# Nanobody substitutions against a pinworm glutathione S-transferase

The target is glutathione S-transferase 1 from the pinworm Enterobius vermicularis. The site lies near its N-terminus, across strands, loops and a short helix bearing both charged and hydrophobic side chains. All structures and binding changes here are computed predictions, not experimental observations.

Target sequence: MPHYKLVYFNIRALGEGIRLLFAYSGTQFEDVRISREEWPNLKPTMPFKQIPILDVDGIIIPQSAAICRYLGKQFGLVPECPIEAALVDAVFDAHKDFYTASAPYLKIVYGYIEGDKDKQLKECAIPARDKYFPGLVQFLKNADSGYLVGKKITWADIYIADHLTTIEECFPNMFDGYPKVKEFCERILEIPQLKKWIQERPKVPY

Starting nanobody: QVQLVESGGGLVQVGGSLRLSCVVSGSVSNILMIGWYRQAPGKRREMVADIYSNGRIDYAGSVKGRFTISRDNAKKTSYLQMNNVKPEDTGVYYCRLWGAGDYWGQGTQVTVSS

In silico complex, binder last:
Amino acid sequence: MPHYKLVYFNIRALGEGIRLLFAYSGTQFEDVRISREEWPNLKPTMPFKQIPILDVDGIIIPQSAAICRYLGKQFGLVPECPIEAALVDAVFDAHKDFYTASAPYLKIVYGYIEGDKDKQLKECAIPARDKYFPGLVQFLKNADSGYLVGKKITWADIYIADHLTTIEECFPNMFDGYPKVKEFCERILEIPQLKKWIQERPKVPY
Amino acid sequence: QVQLVESGGGLVQVGGSLRLSCVVSGSVSNILMIGWYRQAPGKRREMVADIYSNGRIDYAGSVKGRFTISRDNAKKTSYLQMNNVKPEDTGVYYCRLWGAGDYWGQGTQVTVSS
């Protein structure tokens, strides 16, 4: 069994989906939560000067998506069918596009930049949601399983359900008009191993 | 130029004890973690123990309760105390320092004999 060390900030954001993959599989890992004071010194040592990274017995895997795909394979959360595996990647890439398009709003709400949050909600975040969520509904409909792809849970189900639920905390009425997306997130996060982690994890703003 | 030099390896009988040392030479600022890793012939390298600047210590499950990691900041040295050694503890032990770089030592051989 490899020794896993996840290095990220003490926030959910891009790291929590990874933590939830460990919780789902029951796999032990070192949950390293670095402080803002530690980050400037650590940053130059990172492959792309970014975190999260996953250290696997001294080998560093950067990029949250790559980490999730690696763990997905290790934990049986990637479909064996190559087309279904590609569809998992596609729905996650669409999720990343949604996150990127929503960033002007999210950066204001999280306090990283100044700006007009009501304007950015209306002009960036809501249009991004309305582009992305219909596709999620169609993925759920096509799979007809309660999951986004195929008949078994994948790493993307866990990551997307967590990240959307986190974003919803600061996105007014995010699920209005999209009850199937809300139901999906709730269904995934009610899985016992995930629910236990969510109940026991550190309480952080986002 | 940062160098890590391990010492204290050698032959030890099953159930015995051995103490490994890792001396850090050169200018290193902002050390986050010092760790010990090992590799047996034909196996992948594995983490053994880590000690962080904030005092956090983690052990691999296979050595917990038997091995102890410590450090002496004044001497720039990390120690791995290996007690109650088993045949599966045989391998090359590497020191790792993670800070203003990711540095590895050349390794020291530990052989556990019956």

Residues are numbered sequentially along each chain, not by an antibody scheme. Each round modifies the running best, initially the starting nanobody.

## Round 1: D58Y

The binder's D58, in CDR2, lies against the target's E30, placing like charges together. Does D58Y damage binding?

It doesn't; predicted binding improves, and this becomes the running best. Y58 still packs against E30, and the binder's W98 gains contact with the target's T45. The tyrosine probably helps by keeping the packing while removing the repulsion.

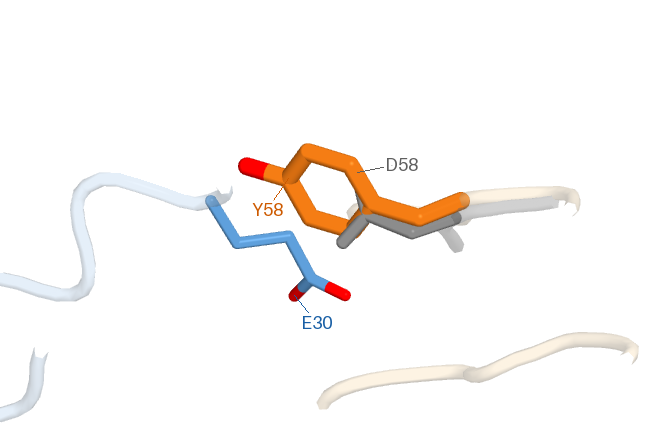
D58Y beside the target's E30, with the old side chain gray, the new one orange and target residues blue. Throughout, dashed lines are the polar contacts of just the one model drawn; the description keeps to bonds found in a majority of the models.

## Round 2: Y58R

The binder's Y58 now rests on the target's E30. Does Y58R strengthen, weaken or preserve binding?

It weakens it greatly, by this estimate, and Y58 stays. The variant has no reliable docking position. Although arginine could pair with glutamate, a neutral ring seems to suit this spot better than either charge tried.

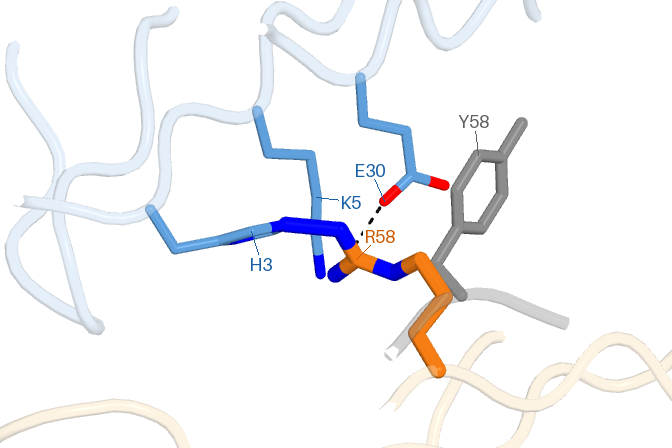
Y58R with the target's H3, K5 and E30.

## Round 3: S53Y

The binder's S53, in CDR2, only grazes the target's E38. Is there reason to worry about S53Y?

Yes, binding is predicted to worsen sharply, so S53 stays. Y53 packs against E38 and hydrogen-bonds to it, while the binder's W98 trades the target's T45 for I53. The bulky ring may disturb the fit elsewhere, but the contacts do not explain so large a loss.

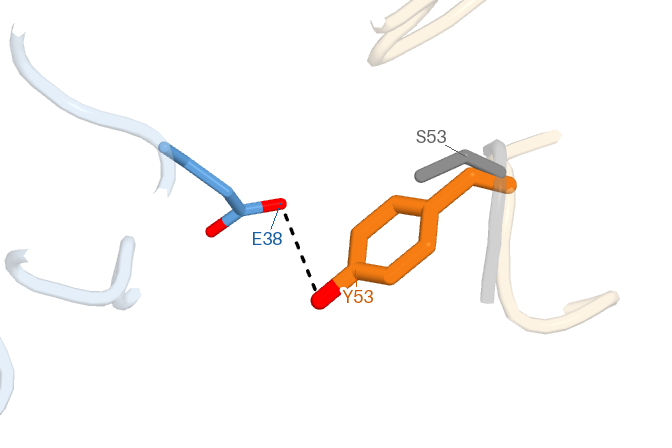
S53Y with the target's E38.

## Round 4: D102F

In CDR3, the binder's D102 brushes the target's T45 and I60. Does the D102F variant outperform the running best?

No, it underperforms in the prediction and is dropped. F102 packs against I60, and the binder's Y52 gains a hydrogen bond to the target's K5. However, the binder's N30 and Y37 lose their packing on the target's N41 and G58, respectively, and the binder's W98 loses a hydrogen bond to T45. The new hydrophobic contact apparently costs more than it returns.

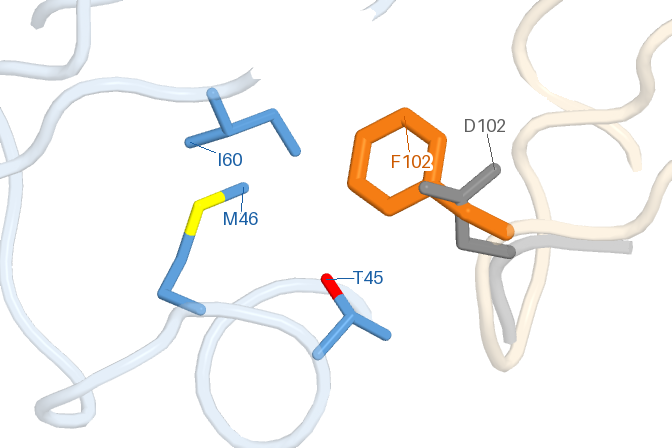
D102F with the target's T45, M46 and I60.

## Round 5: G99L

The binder's G99, in CDR3, lightly touches the target's helical N41, L42 and T45. What does G99L do to binding?

It weakens predicted binding severely, and G99 stays. L99 finds no lasting contact. The binder's N30 and L32 stop packing on the helix, and W98 loses its hydrogen bond to the target's T45. Glycine's small size or flexible backbone may let the loop settle here.

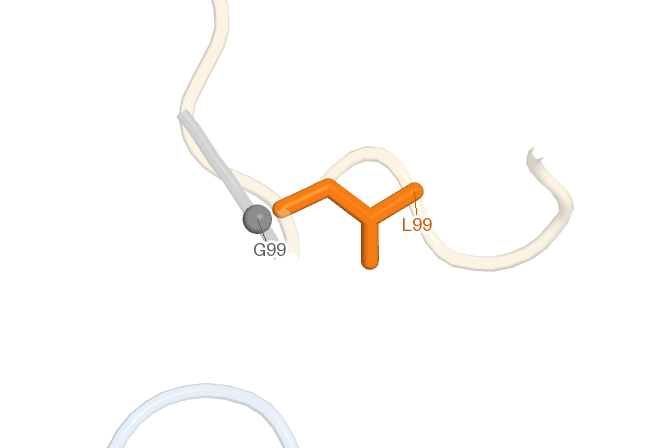
G99L, with no target residue near enough to be drawn.

## Round 6: L32M

The binder's L32, in CDR1, sits against the target's L42. Does L32M make the binder less sticky?

Yes, it is predicted to be less sticky, so L32 stays. M32 reaches the target's I34 as well as L42. But the binder's W98, while gaining the target's K5, loses I60 and both its packing and hydrogen bond with T45. The longer side chain may unseat this neighboring aromatic residue.

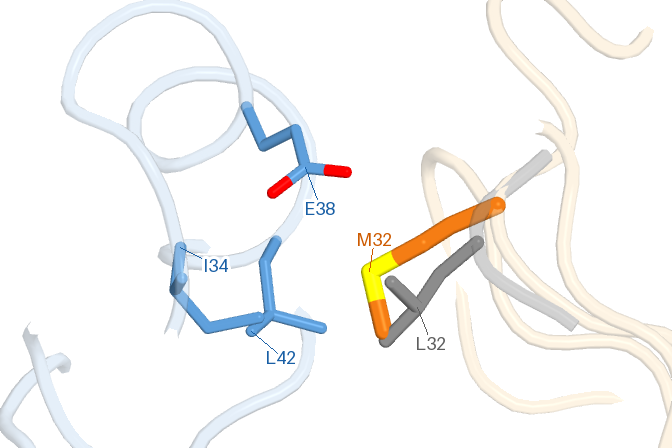
L32M with the target's I34, E38 and L42.

## Round 7: R56L

The binder's R56, in CDR2, has only marginal contact with the target's D31. Does R56L harm binding?

It doesn't; modelled binding improves, and L56 joins Y58 in the running best. The leucine makes no consistent contact with the target, so the contacts leave this gain unexplained.

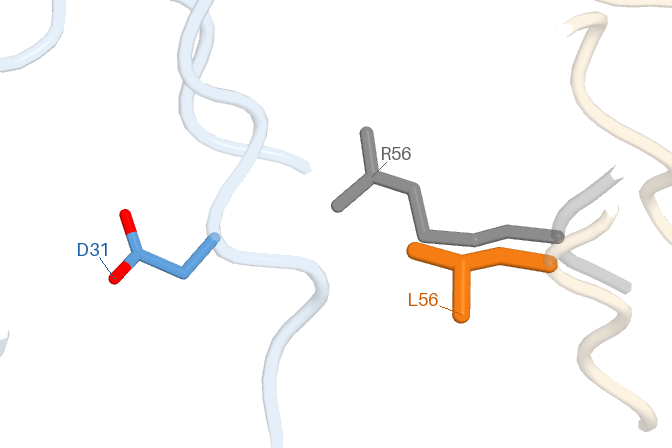
R56L with the target's D31.

## Round 8: N30K/Y52V

The binder's N30, in CDR1, packs against and hydrogen-bonds to the target's N41. Its Y52, in CDR2, hydrogen-bonds to the target's E30 and lies on E30 and V32. Is N30K/Y52V likely to strengthen, weaken or preserve binding?

The estimate is a large weakening, and neither substitution is kept. K30 merely skims the target's E38 and N41, and V52 hardly reaches E30. The binder's W98 shifts from the target's T45 toward L42 and I53, and Y37 loses a hydrogen bond to the target's K5. Both substitutions give up polar contacts and packing, so either could be responsible.

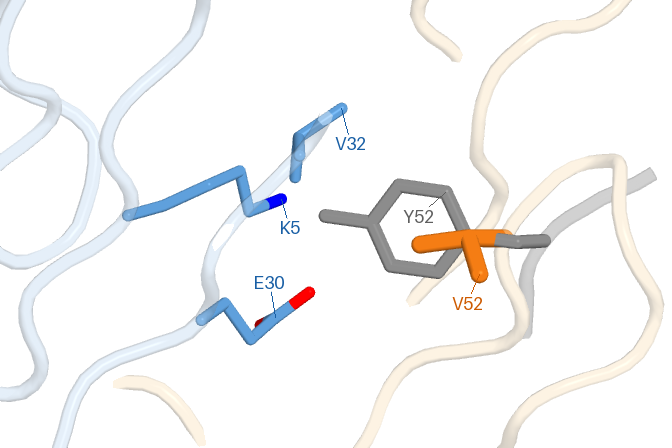
Y52V, from the N30K/Y52V pair, with the target's K5, E30 and V32.

## Round 9: Y52P/A100G

The binder's Y52 again starts against the target's E30 and V32, while A100, in CDR3, grazes the target's N41 and T45. Should Y52P/A100G be a concern?

Yes, binding is expected to fall steeply, and the pair is discarded. P52 scarcely touches E30, and G100 only brushes T45. The binder shifts, breaking the hydrogen bonds from its N30 and Y37 to the target's N41 and K5, respectively. Losing the tyrosine is a plausible cause, though altered backbone flexibility at either position could contribute.

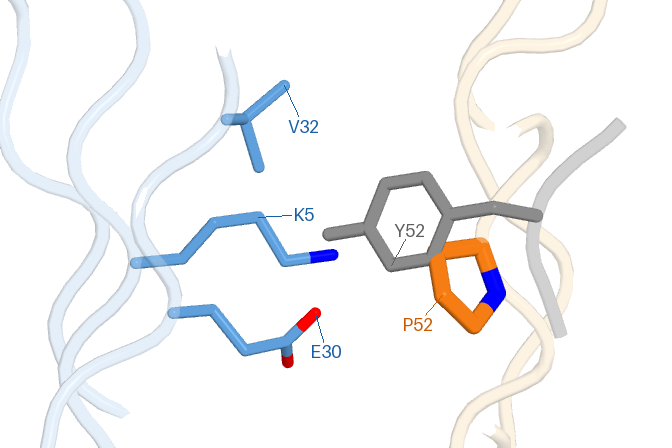
Y52P, from the Y52P/A100G pair, with the target's K5, E30 and V32.

## Round 10: Y52F/D102R

The binder's Y52 hydrogen-bonds to the target's E30 through its hydroxyl, and D102 now packs against the target's T45. Is it fair to say that Y52F/D102R beats the running best?

No, it is predicted to do far worse and is set aside. No dependable bound arrangement emerges. Phenylalanine keeps the ring but lacks the hydroxyl, while arginine reverses a CDR3 charge. Either could matter, and this round cannot separate them.

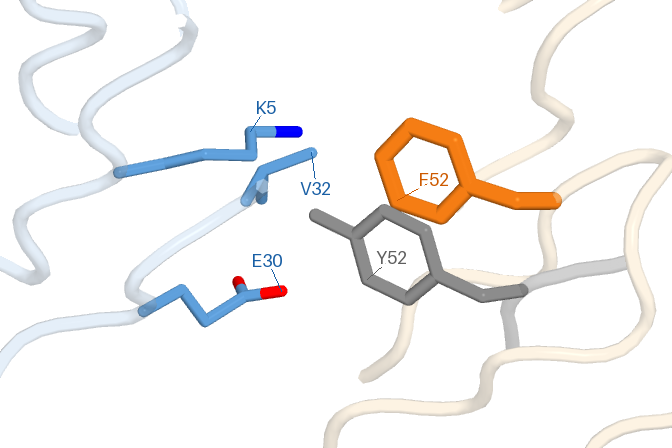
Y52F, from the Y52F/D102R pair, with the target's K5, E30 and V32.

## Round 11: N30H/W98F

The binder's N30 is hydrogen-bonded to the target's N41. Its W98, in CDR3, covers the target's V7, T45, M46, D55 and I60 and hydrogen-bonds to T45. How does N30H/W98F affect binding?

It strengthens predicted binding, and both substitutions enter the running best. H30 hydrogen-bonds to the target's E38 and packs on N41 and L42, while F98 retains T45, M46 and I60. The binder's L32 gains the target's I34, and the backbones of its G99 and G101 hydrogen-bond to T45, although D102 leaves that residue. A closer fit around the helix may explain the gain, but this round alone credits neither substitution.

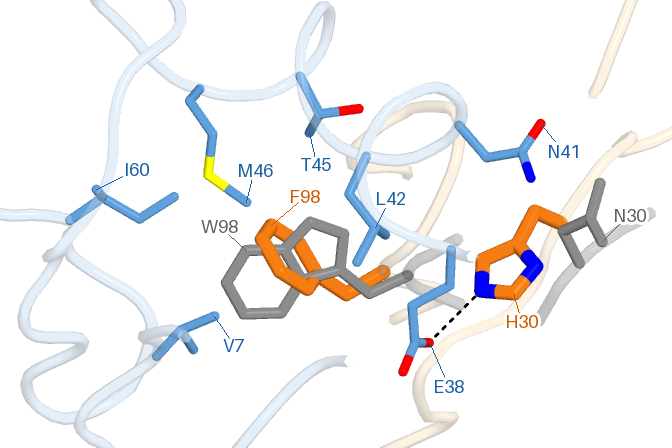
N30H/W98F with the target's V7, E38, N41, L42, T45, M46 and I60.

## Round 12: D50I

The binder's D50, in CDR2, packs against the target's K5 and forms a salt bridge with it, but also sits near the like-charged E30. Does D50I reduce the binder's grip?

Yes, the computed grip is much weaker, so D50 stays. The variant cannot be placed with confidence. Isoleucine removes the repulsion but also the salt bridge, which is probably worth more.

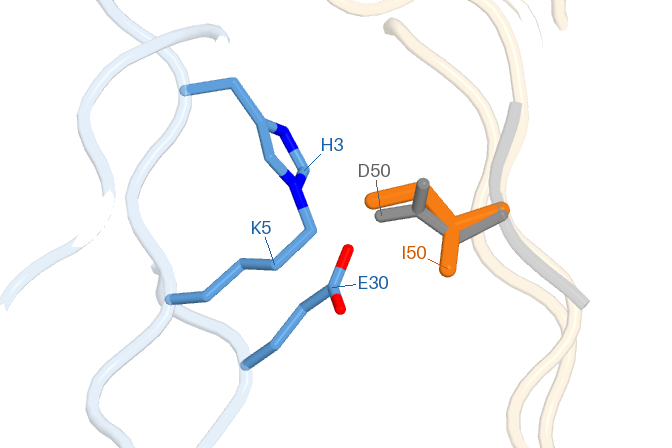
D50I laid onto the earlier design's pose, with the target's H3, K5 and E30.

## Round 13: D50S

The binder's D50 still pairs with the target's K5, next to E30. Does D50S, with its small polar side chain, damage binding?

It does; predicted binding suffers badly, and D50 again stays. The bound position is once more uncertain. Since neither a hydrophobic nor a neutral polar replacement serves, the negative charge facing K5 is likely what matters.

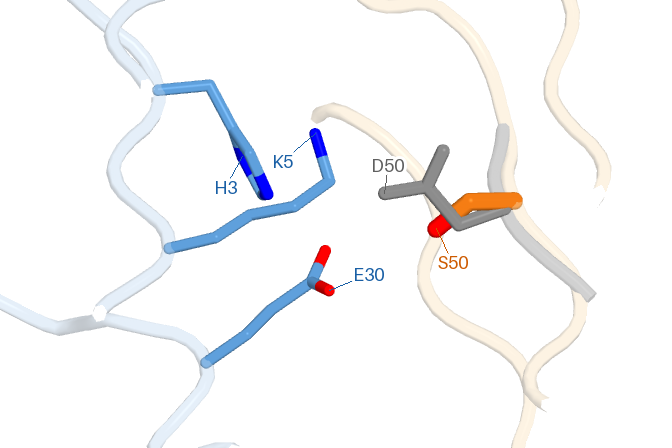
D50S laid onto the earlier design's pose, with the target's H3, K5 and E30.

## Round 14: H30R

The binder's H30 hydrogen-bonds to the target's E38 and rests on N41 and L42. What is the best estimate for H30R: stronger, weaker or unchanged binding?

Much weaker, by this estimate, so H30 stays. R30 hardly meets E38, and the binder's L32 loses the target's L42, which F98 picks up. Like lysine in the earlier pair, arginine fails to engage the glutamate, suggesting that a compact polar side chain fits better than a long cation.

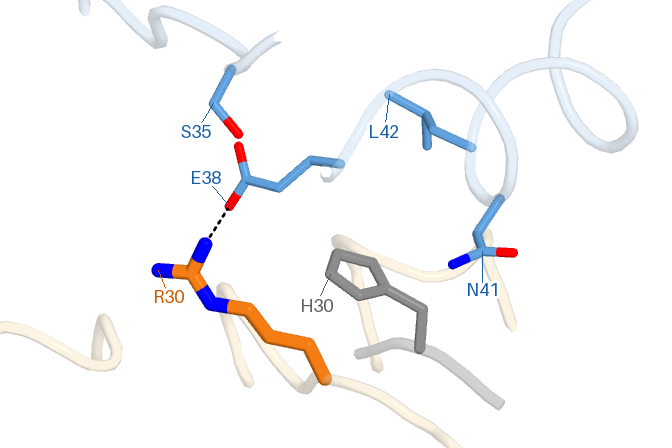
H30R with the target's S35, E38, N41 and L42.

## Round 15: F98Y

The binder's F98 nestles against the target's T45, M46 and I60. Could F98Y wreck binding?

Yes, a large loss is predicted, and F98 stays. Y98 only skims those residues and the target's I53. The binder's H30 loses its hydrogen bond to the target's E38, and Y37 loses its hold on the target's K5 and G58. The hydroxyl at the ring's tip may be hard to bury in this largely hydrophobic patch.

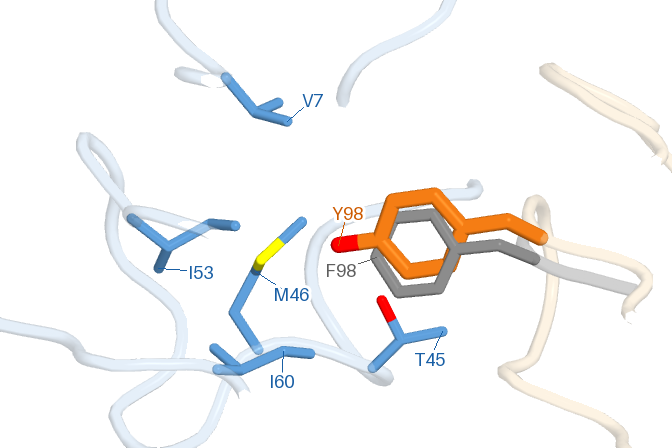
F98Y with the target's V7, T45, M46, I53 and I60.

## Round 16: F98W

The binder's F98 still lies on the target's T45, M46 and I60. Does F98W, which restores the original residue, outperform the running best?

No, predicted performance is about on par, and F98 is retained. W98 additionally reaches the target's V7, I53 and D55 and hydrogen-bonds to T45. In exchange, the binder's G99 loses its bond to T45, its L32 loses the target's I34, and its H30 packs on the target's E38 without hydrogen bonding. These changes seem to cancel. With either ring serving, N30H probably supplied most of the gain in round 11.

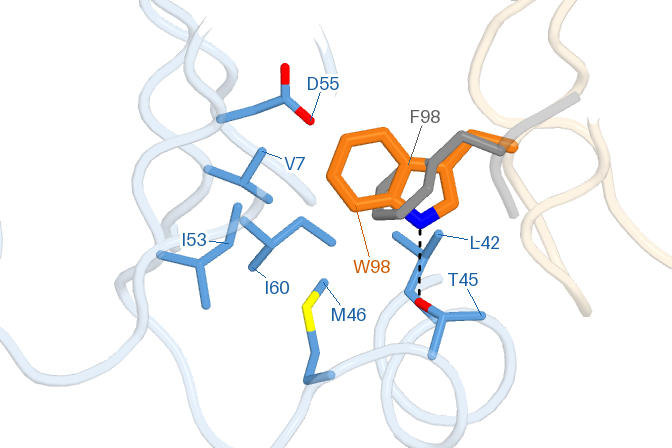
F98W with the target's V7, L42, T45, M46, I53, D55 and I60.

## Round 17: A100T

The binder's A100 lightly touches the target's N41, L42 and T45. What does A100T do to binding?

Nothing notable; predicted binding holds steady, and A100 stays. T100 hydrogen-bonds to the backbone of N41, but that bond may only repay the cost of displacing water.

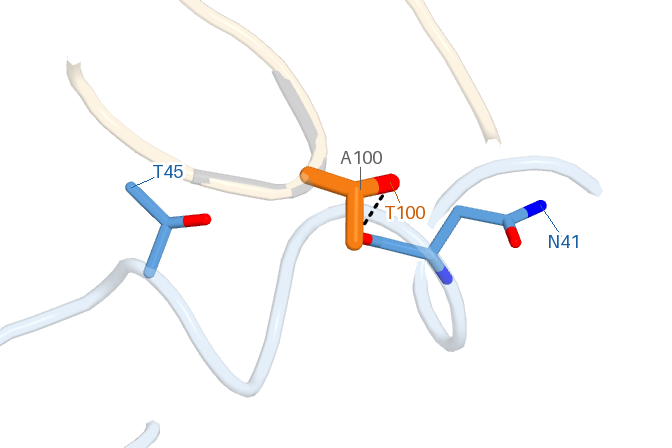
A100T with the target's N41 and T45.

## The resulting design

The overall best comes from round 11 and carries N30H/R56L/D58Y/W98F. Its interface is modelled with confidence, and it is predicted to bind far better than the starting nanobody.

Final nanobody: QVQLVESGGGLVQVGGSLRLSCVVSGSVSHILMIGWYRQAPGKRREMVADIYSNGLIYYAGSVKGRFTISRDNAKKTSYLQMNNVKPEDTGVYYCRLFGAGDYWGQGTQVTVSS

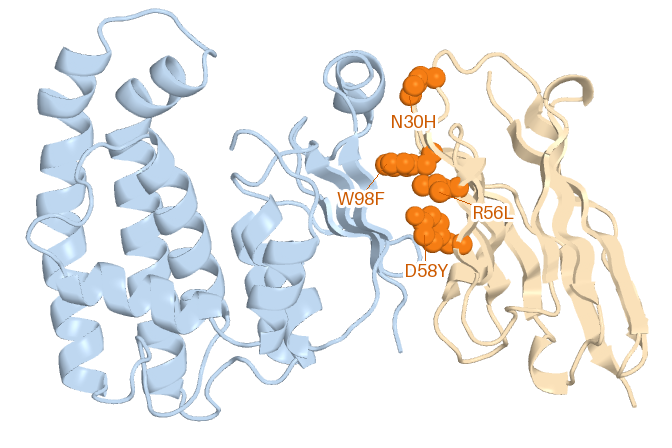
The final complex, with the target pale blue, the binder pale orange and side chains that differ from the start as orange spheres.

## What this target wants from a binder

Along the target's strands, the predictions favor an aspartate at binder position 50 to pair with K5, and a neutral aromatic at 58 against E30. The binder's Y52 also engages E30 and seems worth keeping, though it was only replaced in paired substitutions. The binder's R96 salt-bridges to the target's D55, and its framework Y37, M47 and W104 contact the target's H3, K5, D57 and G58; none of these binder positions was varied.

Around the helix, the predictions favor histidine at binder position 30, leucine at 32, glycine at 99, and phenylalanine or tryptophan at 98 against the target's T45, M46 and I60. Position 100 tolerates alanine or threonine, and leucine beats arginine at 56 for unclear reasons.

The predictions argue against arginine at binder positions 30 or 58, neutralizing 50, tyrosine at 98, and added bulk at 53, 99 or 102. A new contact, even a hydrogen bond, is a poor bargain when it loosens the rest of the interface.